Engineer: The binder covers a patch of a protein-tyrosine phosphatase from Brevundimonas: one helix, the loop after it and the start of the next helix. What does that surface offer? Here are the two chains.
Target sequence: MEIHWIPQDTPGSLGISRRPPGGEAMEAVLVANLGYVDRVVTLLEPEEVERLDIVREAEVCAAHGVAFDNLPVPDHDIPADVPAFDRLVKKLRKQLLAGERMVIHCNAGLGRAPTLACCLLIAGGLHPDEAVLKVGAARGRTVPEMDSQYAFIHAFAERQAAGAARRSKSKKTGSVSPRCLSS
Starting binder, the first current lead: HFFFFFFLFLLFIILIIKLIKLLEYDEENEERYENDEDFEEAEELISQIYKILSLIIENVDNKKVKSIIYKIVRYLNQYYYKLRRRRRRR

Analyst: The target's first helix offers acidic Asp129 and Glu130, greasy Val132 and Leu133, then Lys134 and Ala137. The loop brings Arg141, Thr142 and exposed backbone through Met146, and Asp147 and Tyr150 follow. The binder's helix 2 sends Glu40 and Glu43 to Arg141, while its helix 3 lays Tyr70, Val73, Asn77 and Tyr81 along the rest. Every structure and every outcome discussed here is a model's prediction; no binding has been measured.

Engineer: The first mutant combines serine 54 to isoleucine on helix 2 with tyrosine 70 to threonine, valine 73 to leucine and tyrosine 81 to leucine on helix 3. How does it fare?

Analyst: It is predicted to be strongly deleterious, so the lead stays. In the lead, Tyr81 lies against Glu145, Met146, Asp147 and Tyr150 and hydrogen-bonds to the backbone of Pro144, while Tyr70 covers His127 and Asp129 and hydrogen-bonds to Glu130. The model finds no reliable placement for the mutant. Losing two aromatic, hydrogen-bonding side chains probably contributes, but the four mutations can't be separated.

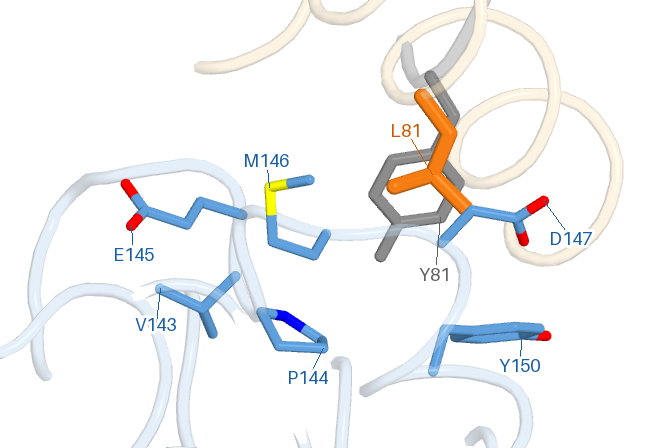
Close-up of tyrosine 81 to leucine laid onto the earlier design's pose, old side chain gray, new one orange, and target residues Val143, Pro144, Glu145, Met146, Asp147 and Tyr150 blue. Each close-up shows one of several predicted models, with close polar atoms joined by dashes; the text goes by what most predictions agree on, which may be fewer bonds.

Engineer: Next, glutamate 40 to alanine, glutamate 58 to histidine, tyrosine 70 to lysine and tyrosine 81 to arginine. Does charge work on helix 3?

Analyst: Predicted affinity falls sharply, and the lead is unchanged. Glu40's salt bridge with the target's Arg141 has no replacement in alanine, and both tyrosines go again. Lysine and arginine could in principle attract the acidic residues nearby, yet the binder has no dependable predicted position. Perhaps charge doesn't replace aromatic surface here, though no single mutation can be blamed.

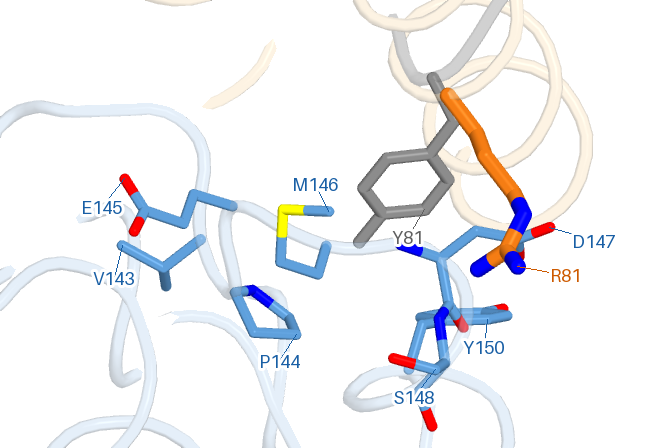
Close-up of tyrosine 81 to arginine laid onto the earlier design's pose, with target residues Val143, Pro144, Glu145, Met146, Asp147, Ser148 and Tyr150.

Engineer: What about leucine 55 to glycine on helix 2 with arginine 74 to serine on helix 3?

Analyst: This mutant is predicted to be neutral, and the lead stands. Position 55 has no lasting target contact before or after. Arg74 only grazes Asp129 and Tyr150, whereas Ser74 hydrogen-bonds to Tyr150. A small polar side chain seems to suit that spot at least as well as a long charged one.

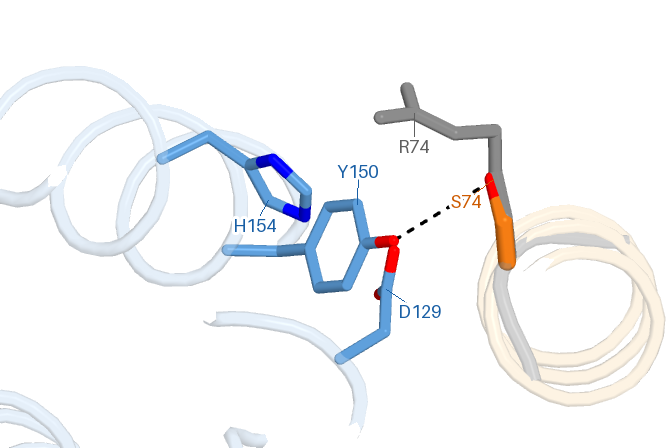
Close-up of arginine 74 to serine, with target residues Asp129, Tyr150 and His154.

Engineer: Now glutamate 40 to glutamine, glutamate 43 to glutamine, tyrosine 50 to valine and asparagine 77 to valine.

Analyst: It is predicted to impair binding, so it is not kept. Gln40 loses the salt bridge with Arg141, and Gln43 is left with a glancing touch where Glu43 has a salt bridge and hydrogen bonds to Thr142. Val50 shifts from Leu133 to Gly136 and Ala137. Val77 still rests on Tyr150 but drops the hydrogen bond to the backbone of Val143. The weaker hold on Arg141 may matter most, though that remains a guess.

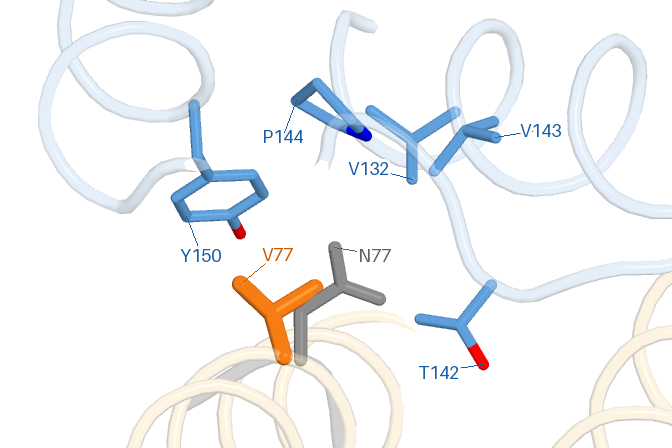
Close-up of asparagine 77 to valine, with target residues Val132, Thr142, Val143, Pro144 and Tyr150.

Engineer: A gentler pair: serine 54 to threonine and tyrosine 81 to phenylalanine. Is the ring at 81 enough?

Analyst: Predicted affinity decreases, and the lead holds its place. Phe81 keeps all of the tyrosine's packing, from Glu145 to Tyr150, but without a hydroxyl it can't hydrogen-bond to the backbone of Pro144. That loss is a plausible cause. Thr54 also moves from Leu133 to Ala137, so the blame is shared.

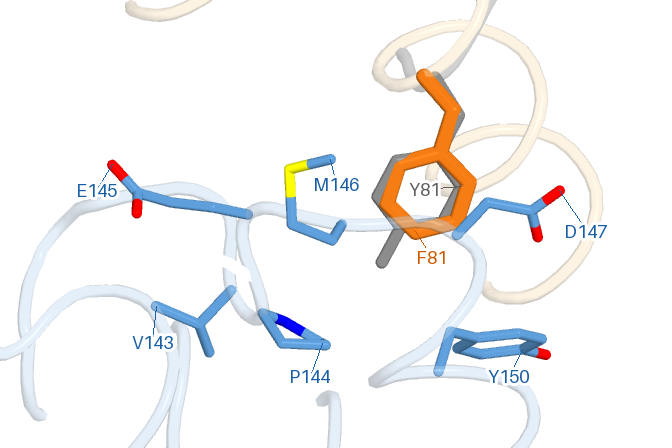
Close-up of tyrosine 81 to phenylalanine, with target residues Val143, Pro144, Glu145, Met146, Asp147 and Tyr150.

Engineer: Isoleucine 46 to glutamine on helix 2, together with asparagine 77 to lysine?

Analyst: The pair is predicted to be severely damaging and is dropped. Ile46 sits against Thr142, which Gln46 merely brushes. Lys77 keeps both the hydrogen bond to the backbone of Val143 and the contact with Tyr150. Nearby, Val73 leaves Val132 and Tyr80 leaves Glu145. These changes look too small to explain so large a drop.

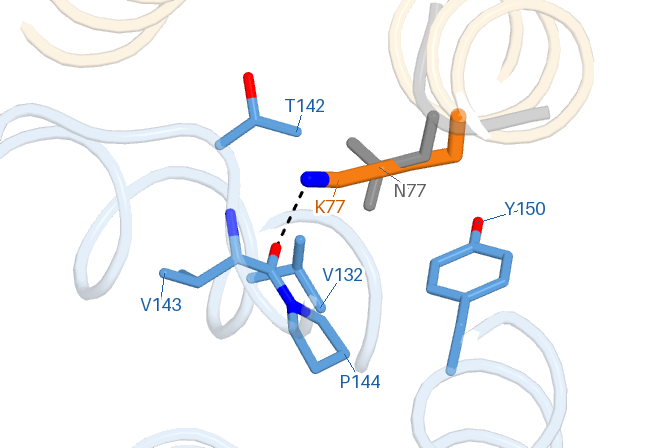
Close-up of asparagine 77 to lysine, with target residues Val132, Thr142, Val143, Pro144 and Tyr150.

Engineer: Then arginine 74 to asparagine with asparagine 77 to valine.

Analyst: Both mutations together are predicted to be tolerated, with no real gain, so the lead remains. Asn74 hydrogen-bonds to Tyr150, as Ser74 does. Val77 again gives up the hydrogen bond to Val143's backbone and keeps Tyr150. The new polar contact at 74 may offset that loss.

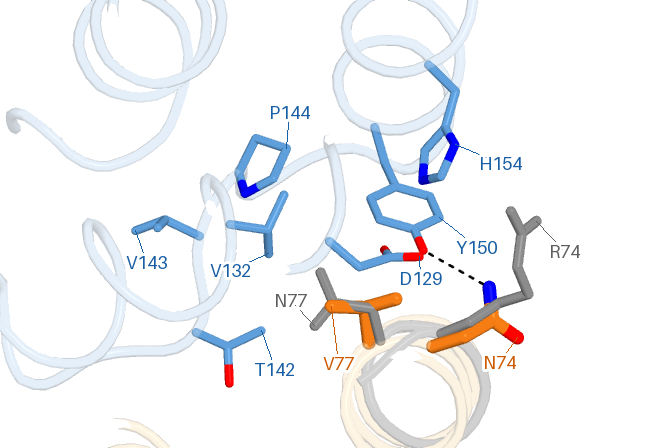
Close-up of asparagine 77 to valine and arginine 74 to asparagine, with target residues Asp129, Val132, Thr142, Val143, Pro144, Tyr150 and His154.

Engineer: Four at once: serine 47 to valine, tyrosine 70 to tryptophan, asparagine 77 to glutamine and tyrosine 80 to phenylalanine.

Analyst: Predicted affinity barely moves, and the lead is retained. Val47 swaps a hydrogen bond to Gly140's backbone for packing there and still touches Arg141. Trp70 keeps His127 and the hydrogen bond to Glu130. Gln77 holds Val143's backbone and adds Val132, and Phe80 stays on Thr142 and Glu145. The likely reason is that each replacement preserves most of the old chemistry.

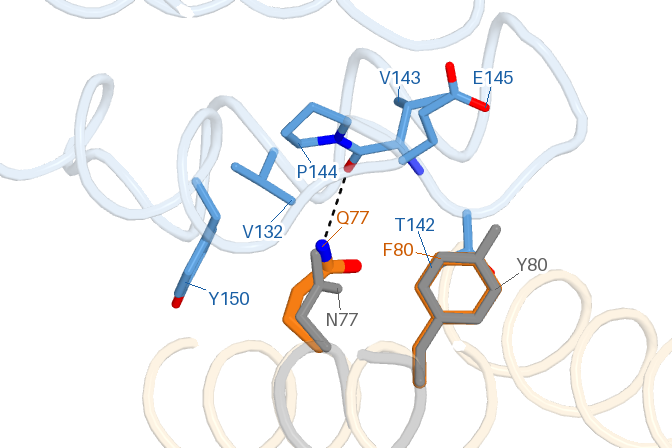
Close-up of asparagine 77 to glutamine and tyrosine 80 to phenylalanine, with target residues Val132, Thr142, Val143, Pro144, Glu145 and Tyr150.

Engineer: Tyrosine 70 to methionine and valine 73 to tyrosine moves the aromatic ring along helix 3. Does that work?

Analyst: It is predicted to be highly deleterious, leaving the lead in place. Tyr70 normally covers His127, Asp129 and Glu130, and Val73 fits against Asp129, Val132 and Leu133. With both changed, the model can't place the binder with any confidence. Met70 lacks the hydroxyl and Tyr73 is much bulkier than valine; either could be the problem.

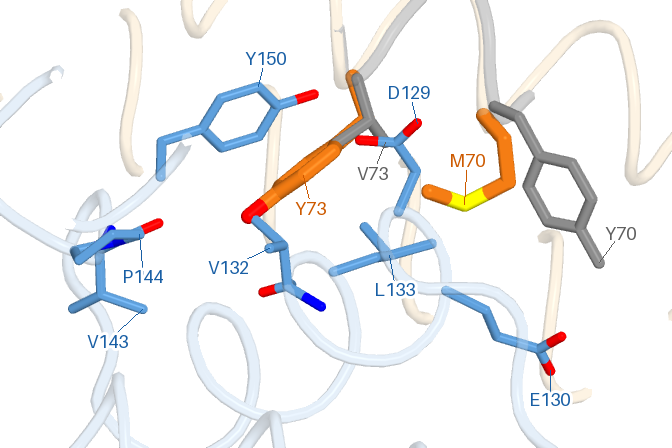
Close-up of tyrosine 70 to methionine and valine 73 to tyrosine laid onto the earlier design's pose, with target residues Asp129, Glu130, Val132, Leu133, Val143, Pro144 and Tyr150.

Engineer: Glutamate 43 to glutamine again, now with isoleucine 69 to threonine.

Analyst: The mutant is predicted to be neutral; the lead doesn't change. Gln43 loses the salt bridge with Arg141 but still lies on Arg141 and Thr142 and hydrogen-bonds to Thr142. Position 69 grazes Leu133 either way. With Glu40 still present, the charge at 43 is perhaps dispensable.

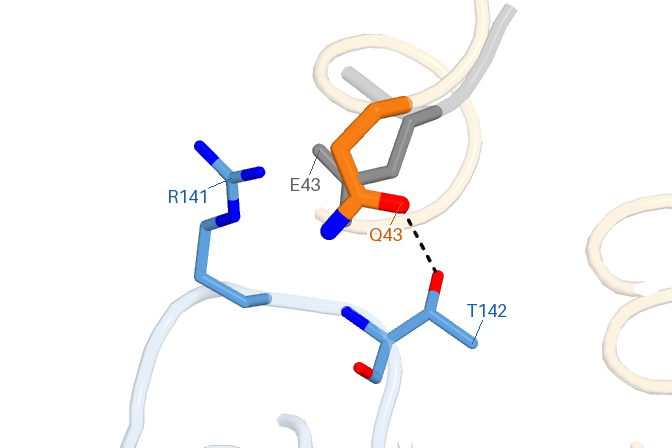
Close-up of glutamate 43 to glutamine, with target residues Arg141 and Thr142.

Engineer: What of glutamate 40 to proline, glutamate 43 to phenylalanine, serine 47 to asparagine and tyrosine 80 to glutamine?

Analyst: Predicted affinity drops steeply, so the lead stands. Pro40 and Phe43 have no lasting target contact, so both links to Arg141 vanish. Asn47 stays on Arg141 and hydrogen-bonds to Thr142's backbone instead of Gly140's. Gln80 only skims Thr142 and Pro144. Proline also tends to disrupt helices, which may add to the damage.

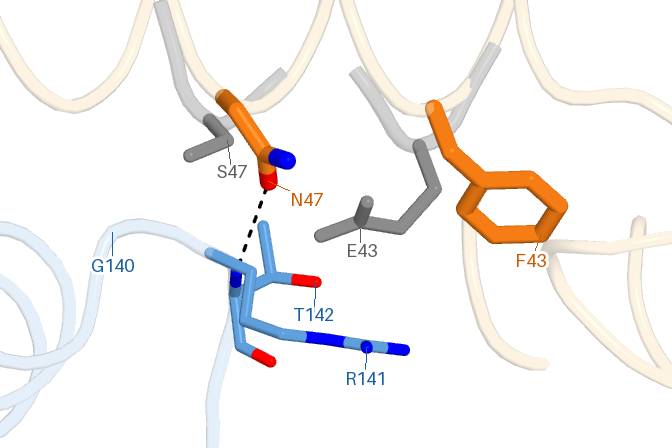
Close-up of serine 47 to asparagine and glutamate 43 to phenylalanine, with target residues Gly140, Arg141 and Thr142.

Engineer: Glutamate 43 to arginine, tyrosine 70 to phenylalanine, arginine 74 to leucine and arginine 88 to glutamine?

Analyst: This combination is predicted to impair binding badly and is set aside. Arg43 puts like charge beside Arg141. Phe70 keeps its packing but loses the hydrogen bond to Glu130, Leu74 settles on Tyr150, and Gln88 gives up a faint touch on Met146. Repulsion and the missing hydroxyl are both reasonable suspects, but neither is isolated.

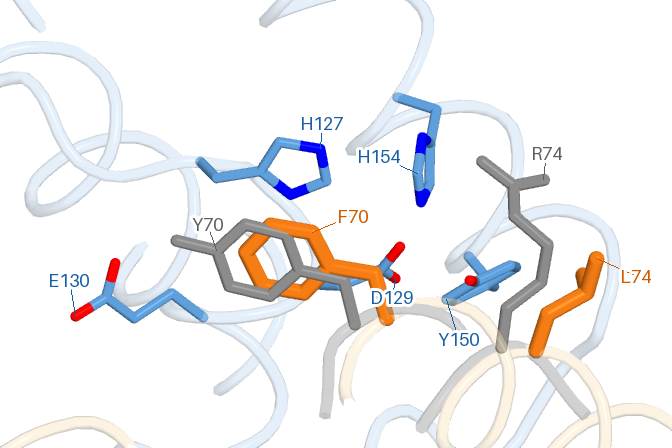
Close-up of tyrosine 70 to phenylalanine and arginine 74 to leucine, with target residues His127, Asp129, Glu130, Tyr150 and His154.

Engineer: Glutamate 58 to arginine on helix 2 and arginine 84 to glutamate near the end of helix 3 reverse two charges. Any effect?

Analyst: None to speak of: the mutant is predicted to be tolerated, and the lead stays. Glu58 just touches Pro7 and Lys134, and Arg58 has no steady contact. Arg84 lies on Glu145 and hydrogen-bonds to its backbone, all of which Glu84 loses. The contacts don't show why that costs so little.

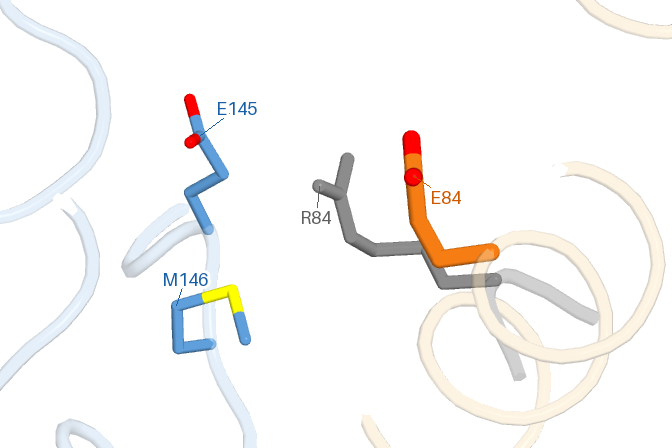
Close-up of arginine 84 to glutamate, with target residues Glu145 and Met146.

Engineer: Glutamate 43 to arginine returns, this time with arginine 74 to lysine.

Analyst: Predicted affinity is essentially unchanged, as is the lead. Arg43 again sits close to Arg141 with like charge and loses the bonds to Thr142. Lys74 grazes Asp129 and Tyr150 just as arginine does. So arginine at 43 probably isn't enough by itself to cause a steep loss.

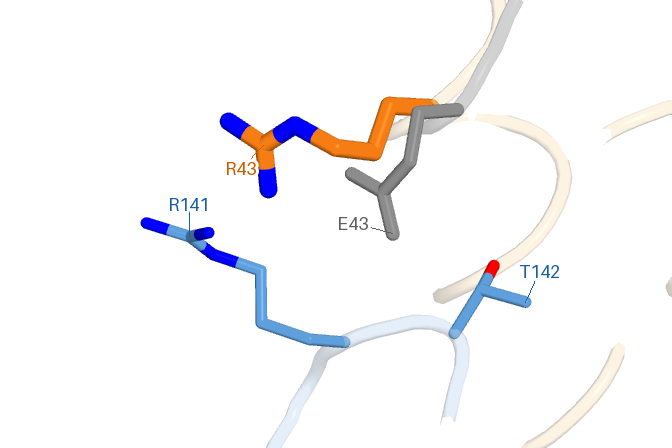
Close-up of glutamate 43 to arginine, with target residues Arg141 and Thr142.

Engineer: Serine 54 to valine, arginine 74 to serine, tyrosine 80 to methionine and arginine 85 to lysine?

Analyst: It is predicted to improve binding, and all four mutations carry forward in a new current lead. Val54 covers Leu133 and adds Lys134, Ser74 hydrogen-bonds to Tyr150, and Met80 keeps Thr142 but leaves Glu145. Lys85 lacks Arg85's salt bridge with Asp147 in this model. Added greasy surface at 54 is a likely help, though the credit belongs to the group.

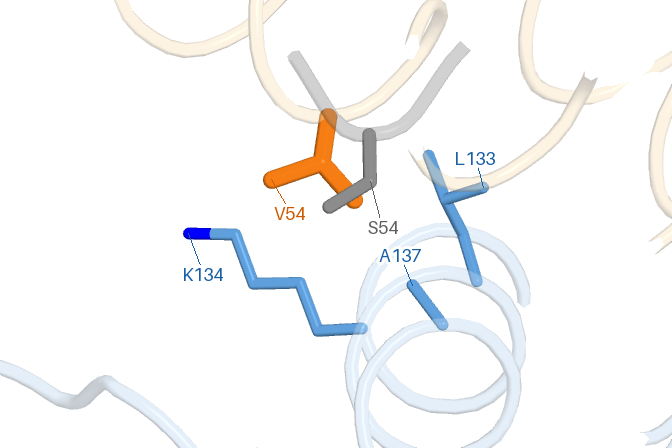
Close-up of serine 54 to valine, with target residues Leu133, Lys134 and Ala137.

Engineer: On that lead: phenylalanine 39 to tryptophan, lysine 51 to leucine, valine 54 to glutamine and tyrosine 70 to threonine.

Analyst: Predicted affinity falls, and the lead keeps its own residues. Trp39 loses a slight touch on Arg141, and Leu51 loosens from Ala137. Gln54 still reaches Leu133, Lys134 and Ala137. Thr70 stays near His127, Asp129 and Glu130 but without the hydrogen bond to Glu130. The loss of the aromatic ring and that bond probably hurts, with the other changes as possible contributors.

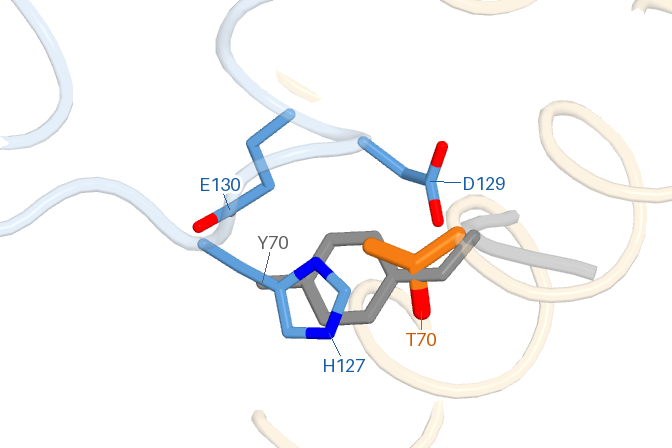
Close-up of tyrosine 70 to threonine, with target residues His127, Asp129 and Glu130.

Engineer: Aspartate 26 to isoleucine on helix 1 with glutamate 58 to aspartate on helix 2?

Analyst: The pair is predicted to be advantageous, and both mutations join the current lead. Position 26 has no steady target contact before or after. Asp58 forms a salt bridge with Lys134, which Glu58 only grazes, although it also sits near like-charged Glu130. The salt bridge may explain the gain, but a contribution from Ile26 can't be excluded.

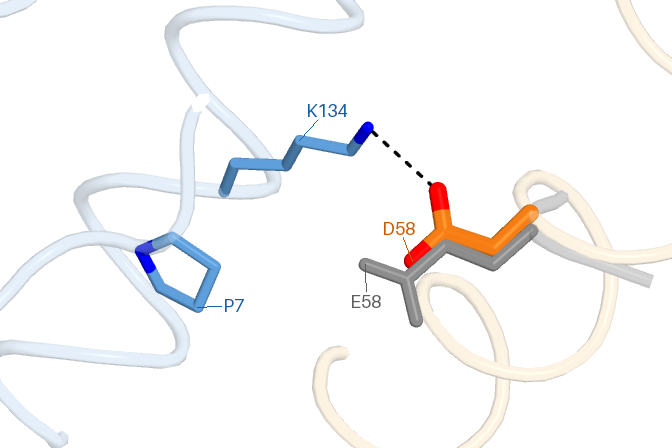
Close-up of glutamate 58 to aspartate, with target residues Pro7 and Lys134.

Engineer: And serine 74 to tryptophan with methionine 80 to asparagine?

Analyst: This one is predicted to be deleterious, so the lead is kept. Trp74 packs against Tyr150 but loses serine's hydrogen bond to it. Asn80 stays on Thr142 and gains a hydrogen bond there. More contact doesn't mean a better prediction here; bulk at 74 or polarity at 80 might be the cost.

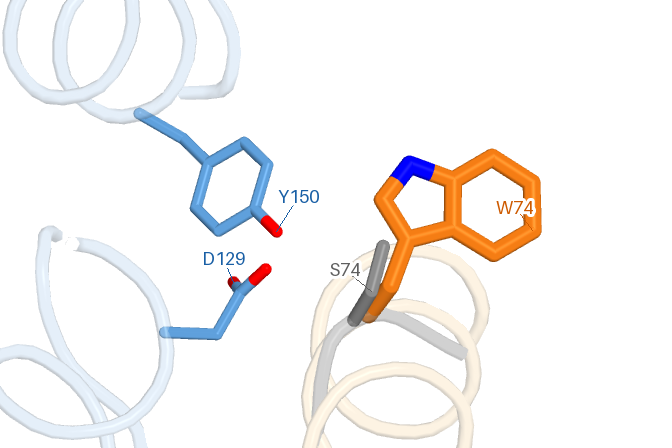
Close-up of serine 74 to tryptophan, with target residues Asp129 and Tyr150.

Engineer: Which design is best overall, then?

Analyst: It is the lead with isoleucine 26, valine 54, aspartate 58, serine 74, methionine 80 and lysine 85, predicted to bind better than the start. In its final model, Lys85 does form a salt bridge with Asp147.
Best design: HFFFFFFLFLLFIILIIKLIKLLEYIEENEERYENDEDFEEAEELISQIYKILVLIIDNVDNKKVKSIIYKIVSYLNQYMYKLRKRRRRR

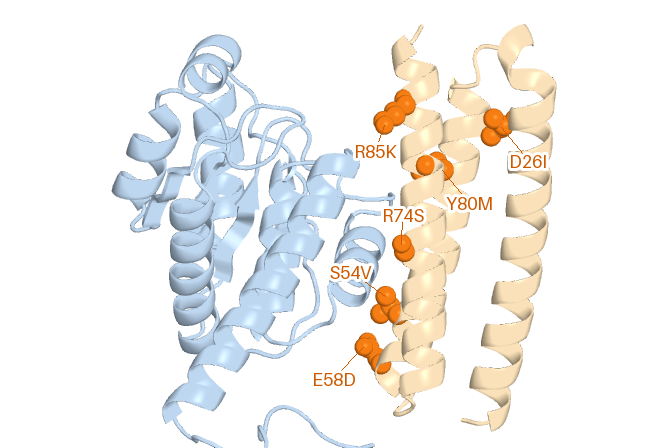
The whole final complex, target pale blue and binder pale orange, with the side chains that differ from the start shown as orange spheres.

Engineer: What does this target want from a binder?

Analyst: The predictions favor an aromatic side chain at 70 that also hydrogen-bonds to Glu130: tyrosine serves, tryptophan is tolerated, and threonine, lysine, methionine and phenylalanine all appear in losing mutants. They favor tyrosine at 81, for its ring and its bond to Pro144's backbone, and a compact valine at 73. These losses come in combinations, so each lesson is likely rather than proven.

Beside Leu133, valine at 54 belongs to an improved design, while isoleucine, threonine and glutamine there accompany losses. Near Tyr150, position 74 suits a small polar residue; leucine and tryptophan fare poorly in company. Position 80 seems to prefer methionine or an aromatic ring over glutamine or asparagine. Aspartate at 58 is a promising partner for Lys134.

Facing Arg141, glutamate at 40 is worth keeping, since every mutant lacking it does worse, whereas 43 is more forgiving. Position 77 accepts glutamine and sometimes valine. What to avoid is stripping the tyrosines from helix 3, or trusting a new contact alone as a sign of a better binder.